The target was a bacterial acylphosphatase.

Target sequence: MREPIRRRYFAKGSVQGVGYRIFALRAAEMLSVKGWVRNLPDGRTVEVVGEADNHTLRAFEGQLRVGPDGALVQILERVDPDEDELLSGFEIRP

Starting nanobody, numbered sequentially along its chain: DVQLQESGGGLVQAGGSLRLSCAASGSISRFIAMGWWRQAPGKEREFVARIIDNESTKLADSVKGRFTISIDSAENTLALQMNRLKPEDTAVYYCFALTPSIYWGQGTQVTVSS

Folding the sequences together gives this model.
């Protein structure tokens, strides 16, 4: 049995105002990843939390590194998640 | 551009089996994932199954133990083996492929009679 794991990412670059959050939402839906995505106030970072098995998260990370056509993802930084709230789907957050 | 073509749908009695196939234009190895969604009359599309790298699979809870998803790289096709079919499985089944973009097939009707 593969246990789900939770990872947190910061996508940095030209990633806000270019459809990145919708792109992440669609990828998560097709891959069956739980979590959320939001813009950070700095204008150049998108925060993503994803929960799935390791193999699925690797595929999701691949999508996050590419982003939509209008984005330039310079860095995708993975960090430890800082909360353990129960996740039921994937959503865009304020 | 990606073109997907489903086949294998039809009418089957409850308890029976069907095997759906999805042929893709170009090499399947370029896709992040492939899979199936379905839509019953009057309902929204719902996830059925997807596969990553011909090994990592996820199935909806309603079909676990009854459906199996696989890729035949040599034939460049995706398959969905559906066993112990129930009337509740009646729907149009859509193949999808994920690159950064999402591509959908035209759908194939599966009808399970009591």
């Amino acid at each position: 049995m593969r246990e789900p794991i939770r990872r947190r990412y910061f996508a940095k670059g030209s990633v806000q105002g270019v459809g990145y959050r919708i792109f992440a939402l669609r990828a998560a839906e097709m891959l069956s990843v739980k979590g959320w995505v939001r813009n950070l106030p700095d204008g150049r970072t998108v925060e993503v939390v994803g929960e799935a098995d390791n193999h699925t998260l690797r595929a999701f990370e691949g999508q996050l590194r590419v982003g939509p056509d209008g984005a330039l993802v310079q860095i995708l930084e993975r960090v430890d998640p800082d909360e353990d709230e129960l996740l039921s789907g994937f959503e865009i957050r304020p | 551009d990606v073109q997907l073509q489903e086949s294998g749908g039809g009418l089957v009695q409850a308890g029976g089996s069907l095997r759906l196939s999805c042929a893709a234009s170009g090499s399947i190895s370029r896709f992040i994932a492939m899979g199936w969604w379905r839509q019953a009359p009057g309902k929204e599309r719902e996830f059925v199954a997807r596969i990553i790298d011909n090994e990592s699979t996820k199935l909806a809870d309603s079909v676990k133990g009854r459906f199996t998803i696989s890729i035949d790289s040599a034939e460049n096709t995706l398959a969905l083996q559906m066993n112990r079919l129930k009337p509740e499985d009646t729907a149009v089944y859509y193949c999808f492929a994920l690159t950064p973009s999402i591509y959908w097939g035209q759908g194939t009707q599966v009808t399970v009679s009591s």

All structures and binding outcomes described here were computed, and none was tested by experiment.

## Trial 1: I32V + S56H + T99N

In the I32V + S56H + T99N variant, the predicted interaction with the target was strengthened. In CDR2, His56 kept the serine's contact with target His55 and added hydrogen bonds to that residue and target Arg2, although binder Ile52 and Asp53 lost their hold on His55. In CDR1, Val32 lay against target Ala59, whereas isoleucine had met Gln63. In CDR3, the backbone hydrogen bond to target Gln63 passed from position 99 to Pro100, and Leu98 lost contact with target Met30. No single mutation could be credited, and all three entered the incumbent, the best design so far.

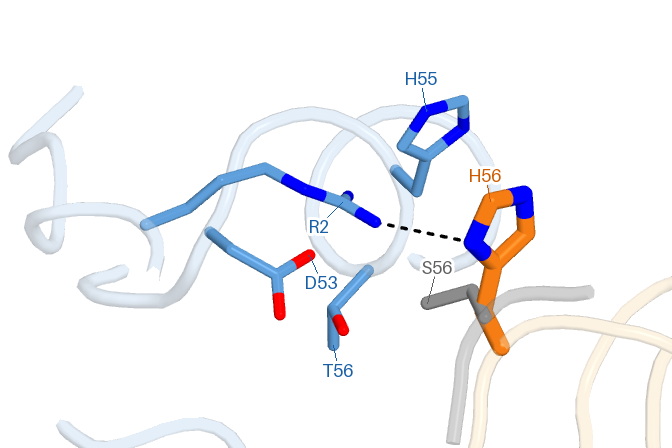
S56H near target Arg2, Asp53, His55 and Thr56, with the old side chain in gray, the new one in orange and target residues in blue. The close-ups each come from a single predicted structure, whose polar contacts are dashed; the text counts only contacts that most of the models share.

## Trial 2: I52E + L98R + I102V

I52E + L98R + I102V amounted to a large downgrade in predicted binding, and the variant could not be placed reliably on the target. In the incumbent, Ile52 had rested against target Leu31, Thr56 and Ala59, Leu98 against Leu31 and Gln63, and Ile102 against Arg26 and Met30. Burying charges beside Leu31 was plausibly costly, but that effect could not be separated from the shortening at position 102.

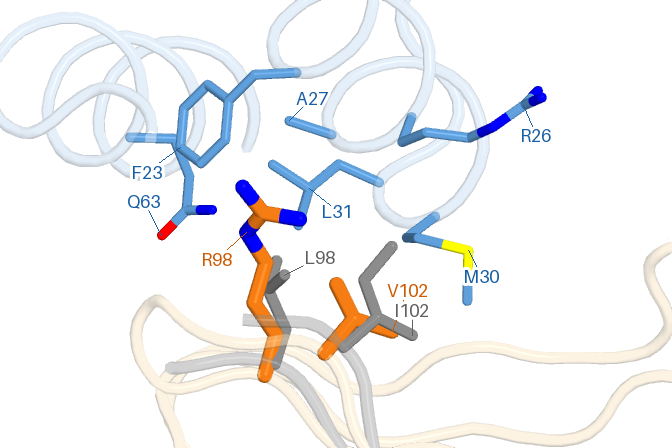
L98R and I102V, laid onto the incumbent's pose, with target Phe23, Arg26, Ala27, Met30, Leu31 and Gln63.

## Trial 3: L98F

In the L98F variant, predicted recognition of the target was poorer. The CDR3 phenylalanine kept the leucine's contacts with target Leu31 and Gln63 and also reached Ala27 and Met30. Elsewhere, however, binder Val32 parted from target Ala59, Trp37 from Glu29, and Arg50 stopped lying against Leu31. The larger ring may have been accommodated at the expense of the surrounding fit, and the incumbent kept Leu98.

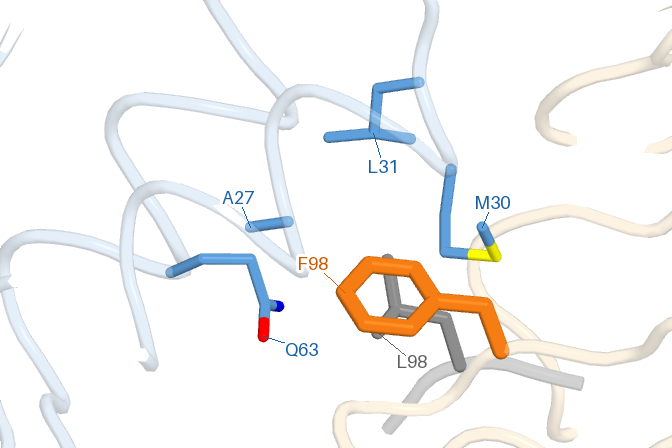
L98F among target Ala27, Met30, Leu31 and Gln63.

## Trial 4: P100I

For P100I, predicted binding to the target was higher. Proline at this CDR3 position had touched target Phe23 and Val66 and formed a backbone hydrogen bond to Gln63. Isoleucine preserved all of this and also nestled against Gln63. Its branched hydrocarbon probably covered the largely nonpolar patch more fully, and the mutation joined the incumbent.

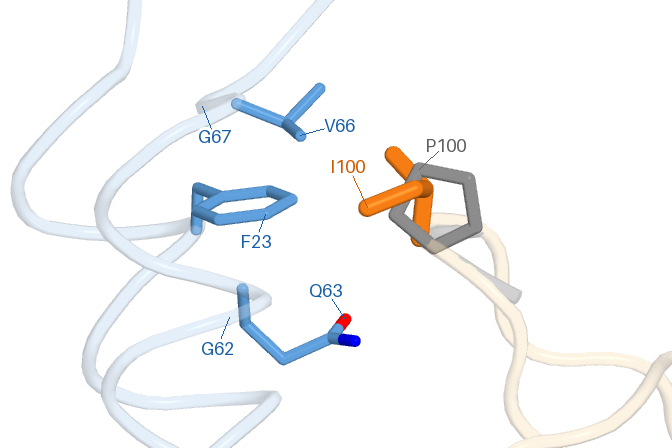
P100I beside target Phe23, Gly62, Gln63, Val66 and Gly67.

## Trial 5: R50G

In the R50G variant, the modelled interaction was greatly weakened. Arg50, in CDR2, had lain along target Leu31 and formed hydrogen bonds to its backbone and to target Thr56. Glycine made no lasting contact. Binder Lys58 took over those hydrogen bonds but left target Ser32, and binder Ile52 lost target Ala59. A substitute donor apparently could not make up for the missing arginine side chain, so Arg50 stayed.

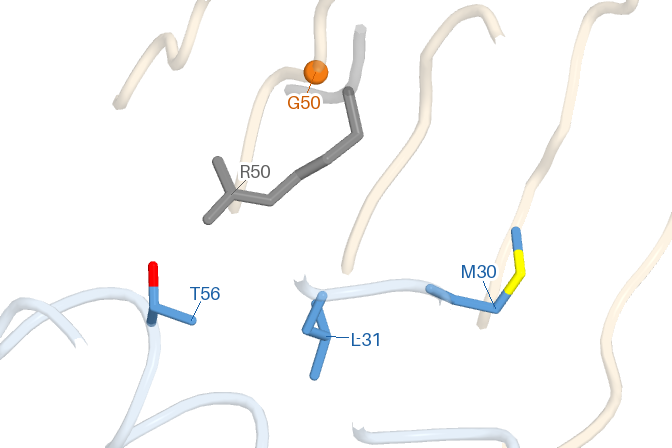
R50G near target Met30, Leu31 and Thr56.

## Trial 6: F96L

F96L was a severe downgrade to predicted binding, leaving no dependable docked structure. Phe96, in CDR3, had pressed against target Met30, as had the framework residues Trp37 and Trp104. Aromatic rings pair well with the polarizable sulfur of methionine, and the smaller leucine may have completed that enclosure less well. The incumbent retained Phe96.

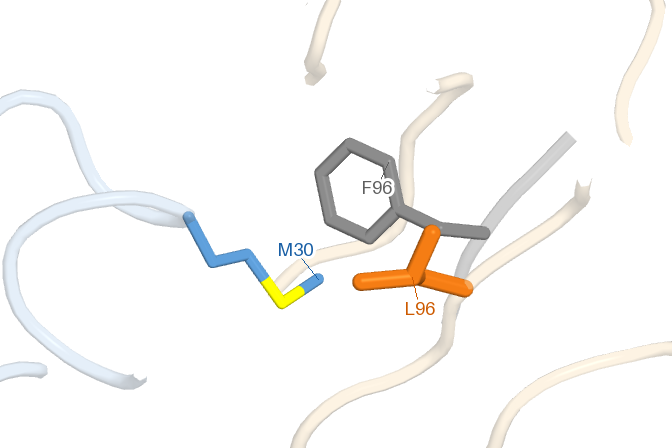
F96L beside target Met30.

## Trial 7: I100A

In the I100A variant, predicted recognition was much poorer. Isoleucine had fitted against target Phe23, Gln63 and Val66, whereas alanine only grazed these residues and Gly67, and the backbone hydrogen bond to Gln63 was no longer evident. A methyl group seemed too small to seat this part of CDR3, and Ile100 was kept.

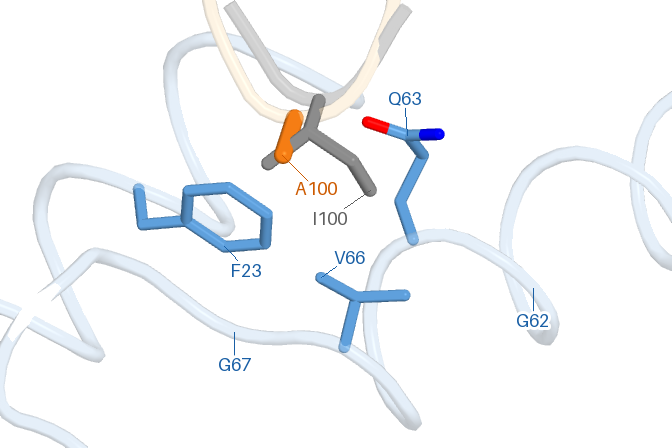
I100A with target Phe23, Gly62, Gln63, Val66 and Gly67.

## Trial 8: H56L + F96L + L98F

For H56L + F96L + L98F, computed binding was far lower. Leu56 touched target Arg2 and His55 but could not reproduce the histidine's hydrogen bond to His55. Leu96 still met target Met30, and Phe98 spanned Ala27, Met30, Leu31 and Gln63. Binder Asn99 gained a hydrogen bond to target Gln63, but Arg50 traded its bonds to the Leu31 backbone and Thr56 for one to target Ser32, and Ile52 left Ala59.

F96L had been damaging alone and may have contributed, though the blame could not be apportioned. The incumbent was unchanged.

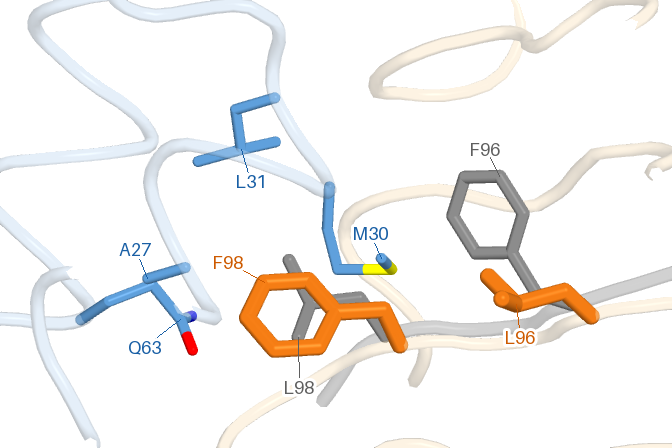
L98F and F96L with target Ala27, Met30, Leu31 and Gln63.

## Trial 9: N99I

In the N99I variant, the predicted interaction was sharply weakened, and no convincing binding mode emerged. Asn99 had only brushed target Gln63, so the contacts did not explain the loss. Asparagine tolerates backbone angles that isoleucine disfavors, and the mutation may have disturbed the shape of CDR3. It was discarded.

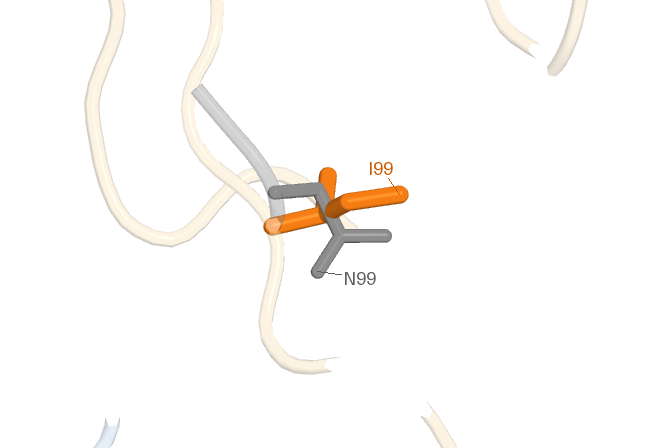
N99I, with no target residue near enough to be drawn.

## Trial 10: R50I

R50I counted as a downgrade to predicted binding. Isoleucine maintained contact with target Leu31 but had no side-chain donor for the Leu31 backbone or Thr56. Binder Ile52 again lost target Ala59, and Lys58 lost target Ser32. The penalty was milder than with glycine, suggesting that nonpolar bulk replaced part of the arginine's role. Arg50 remained in the incumbent.

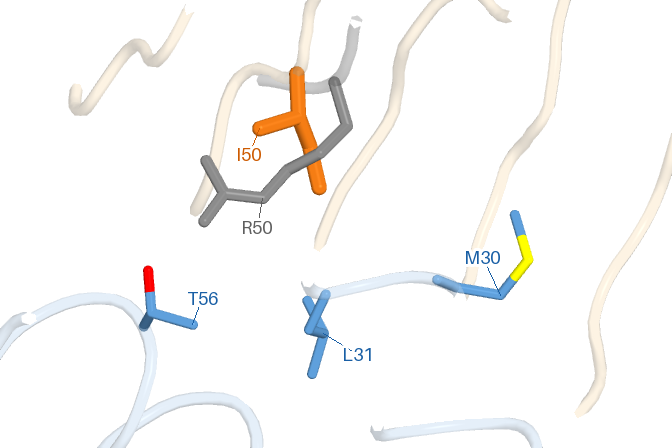
R50I next to target Met30, Leu31 and Thr56.

## Trial 11: R50Y

In the R50Y variant, modelled recognition was far poorer, with no trustworthy placement on the target. Tyrosine offers both bulk and a hydrogen-bond donor, but its rigid ring probably could not follow the arginine's path along target Leu31 to Thr56. Together with the glycine and isoleucine results, this suggested that position 50 needed a long, flexible side chain with a polar tip. The mutation was dropped.

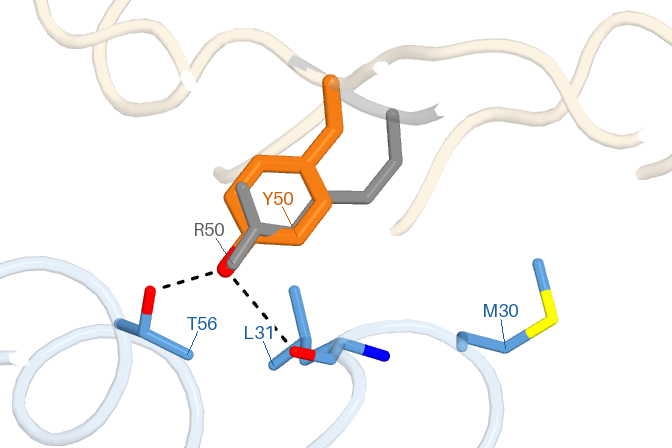
R50Y with target Met30, Leu31 and Thr56.

## Trial 12: L98F

For L98F, now made on the incumbent carrying Ile100, predicted binding was higher. As in trial 3, the ring added target Ala27 and Met30 to the leucine's contacts with Leu31 and Gln63. This time no contacts were lost elsewhere, and binder Asn99 gained a hydrogen bond to target Gln63.

The two L98F variants differed only at position 100. Replacing the rigid proline may have let CDR3 settle around the larger ring, so that the value of the mutation depended on its neighbor. Phe98 was carried forward.

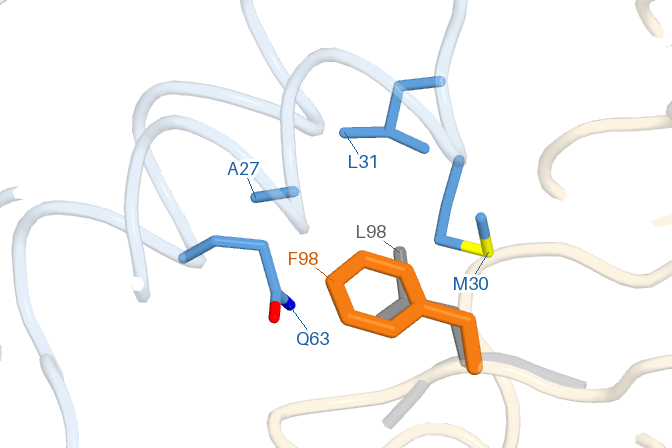
L98F against target Ala27, Met30, Leu31 and Gln63.

## Trial 13: F98N

In the F98N variant, the computed interaction was drastically weakened, and the nanobody had no well-defined position on the target. Phenylalanine had bridged target Ala27, Met30, Leu31 and Gln63. A small polar amide would probably leave this mostly hydrophobic surface poorly covered, a reading consistent with the earlier variant containing Arg98. The incumbent kept Phe98.

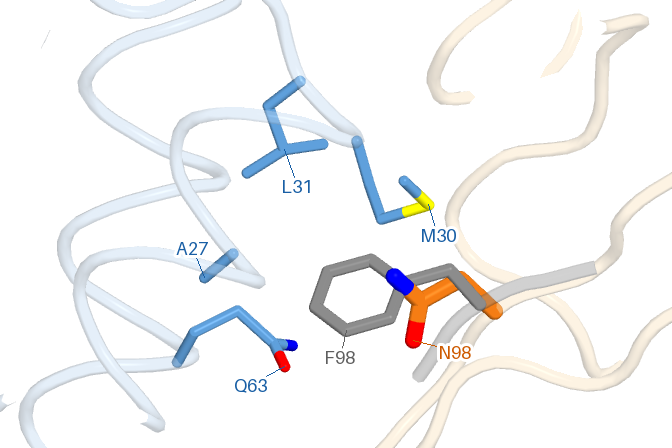
F98N, laid onto the incumbent's pose, with target Ala27, Met30, Leu31 and Gln63.

## Trial 14: I100R

I100R was an essentially neutral mutation for predicted binding. Arginine retained the isoleucine's contacts with target Phe23 and Val66 and its backbone hydrogen bond to Gln63. It added a hydrogen bond to the backbone of target Gly67 and a salt bridge with Asp69. Its aliphatic stem apparently stood in for isoleucine, while the new polar interactions may only have repaid the cost of desolvating and ordering the side chain. Ile100 stayed.

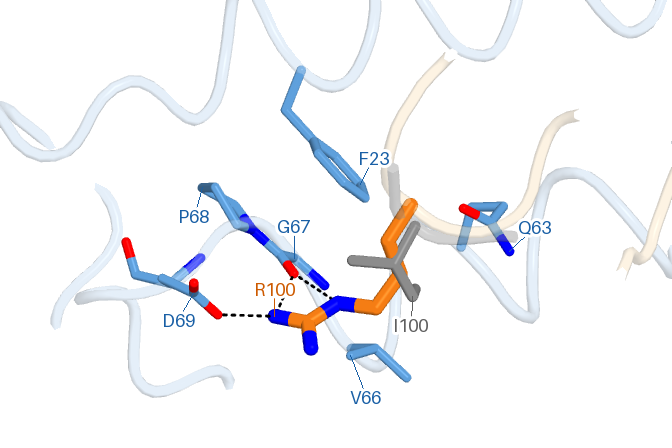
I100R with target Phe23, Gln63, Val66, Gly67, Pro68 and Asp69.

## Trial 15: K58L

In the K58L variant, predicted recognition remained about intact. Lys58, in CDR2, had leaned on target Ser32, whereas leucine merely skimmed Ser32 and Met1. Neither the charge nor that contact appeared to matter much. With no gain, the incumbent retained lysine.

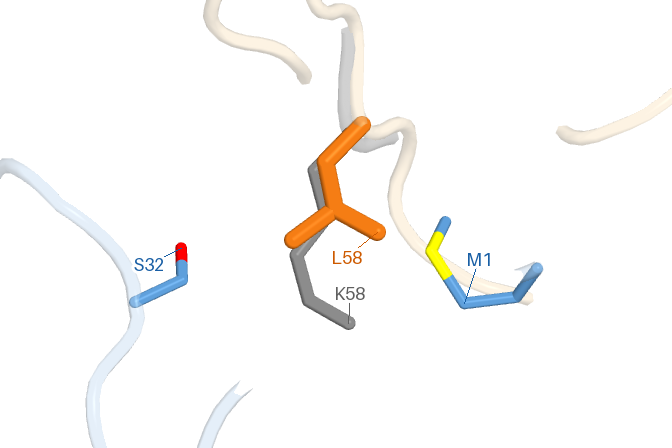
K58L near target Met1 and Ser32.

## Trial 16: K58Y + F96I + I102F

For K58Y + F96I + I102F, predicted binding was lower. Tyr58 exchanged the lysine's contact with target Ser32 for contacts with target Arg2 and Asp53, forming hydrogen bonds to target Asp53 and Thr56. Ile96 still touched target Met30, and Phe102 added Ala27 to the contacts with Arg26 and Met30. The backbone of binder Thr57 also bonded to target Arg2.

Binder Arg50, however, lost its hydrogen bond to target Thr56 while gaining bonds to Ser32 and the Met30 backbone, and Ile52 lost Ala59. Displacement of Arg50 or removal of the ring at position 96 may have outweighed the gains, but neither was isolated here. None of the mutations was kept.

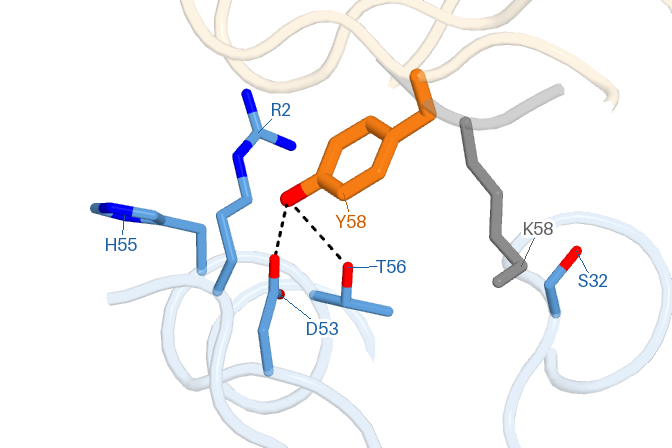
K58Y with target Arg2, Ser32, Asp53, His55 and Thr56.

## The final design

The best design was the incumbent from trial 12, carrying I32V + S56H + L98F + T99N + P100I. Its interface was modelled with confidence, and its predicted binding was far better than that of the starting nanobody.

Final sequence: DVQLQESGGGLVQAGGSLRLSCAASGSISRFVAMGWWRQAPGKEREFVARIIDNEHTKLADSVKGRFTISIDSAENTLALQMNRLKPEDTAVYYCFAFNISIYWGQGTQVTVSS

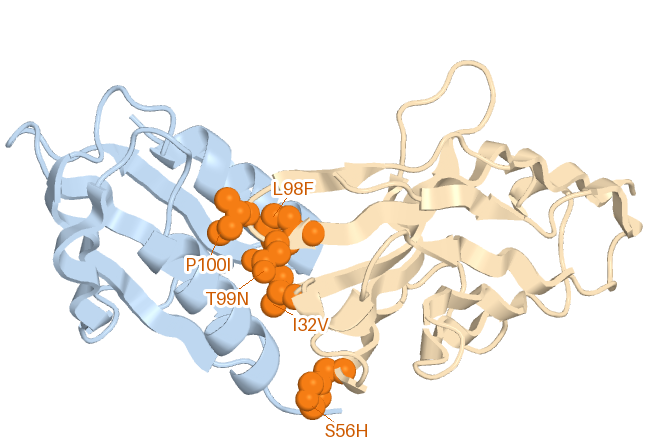
The final complex, with the target in pale blue, the binder in pale orange and the side chains that differ from the start as orange spheres.

## What the target asked of a binder

The predictions favored a hydrophobic, largely aromatic enclosure for target Met30, built from binder Trp37, Phe96, Phe98, Ile102 and Trp104. Phe98 extended this cover to target Ala27, Leu31 and Gln63, but helped only once isoleucine had replaced Pro100. Position 100 needed enough hydrocarbon to cover target Phe23 and Val66, which isoleucine and arginine supplied about equally well, with its backbone bonded to Gln63.

In CDR2, the predictions favored Arg50, hydrogen bonded to target Thr56 and the Leu31 backbone. Beside it, the nonpolar Ile52 covered target Leu31, Thr56 and Ala59, and His56 met target His55, although neither position was tested alone. Position 58 tolerated leucine.

The changes to avoid, on these predictions, were glycine, isoleucine or tyrosine at position 50, loss of the ring at 96, a polar residue at 98, isoleucine at 99 and a very small side chain at 100. New contacts tended to pay off only when the existing ones around target Met30, Leu31 and Thr56 largely survived.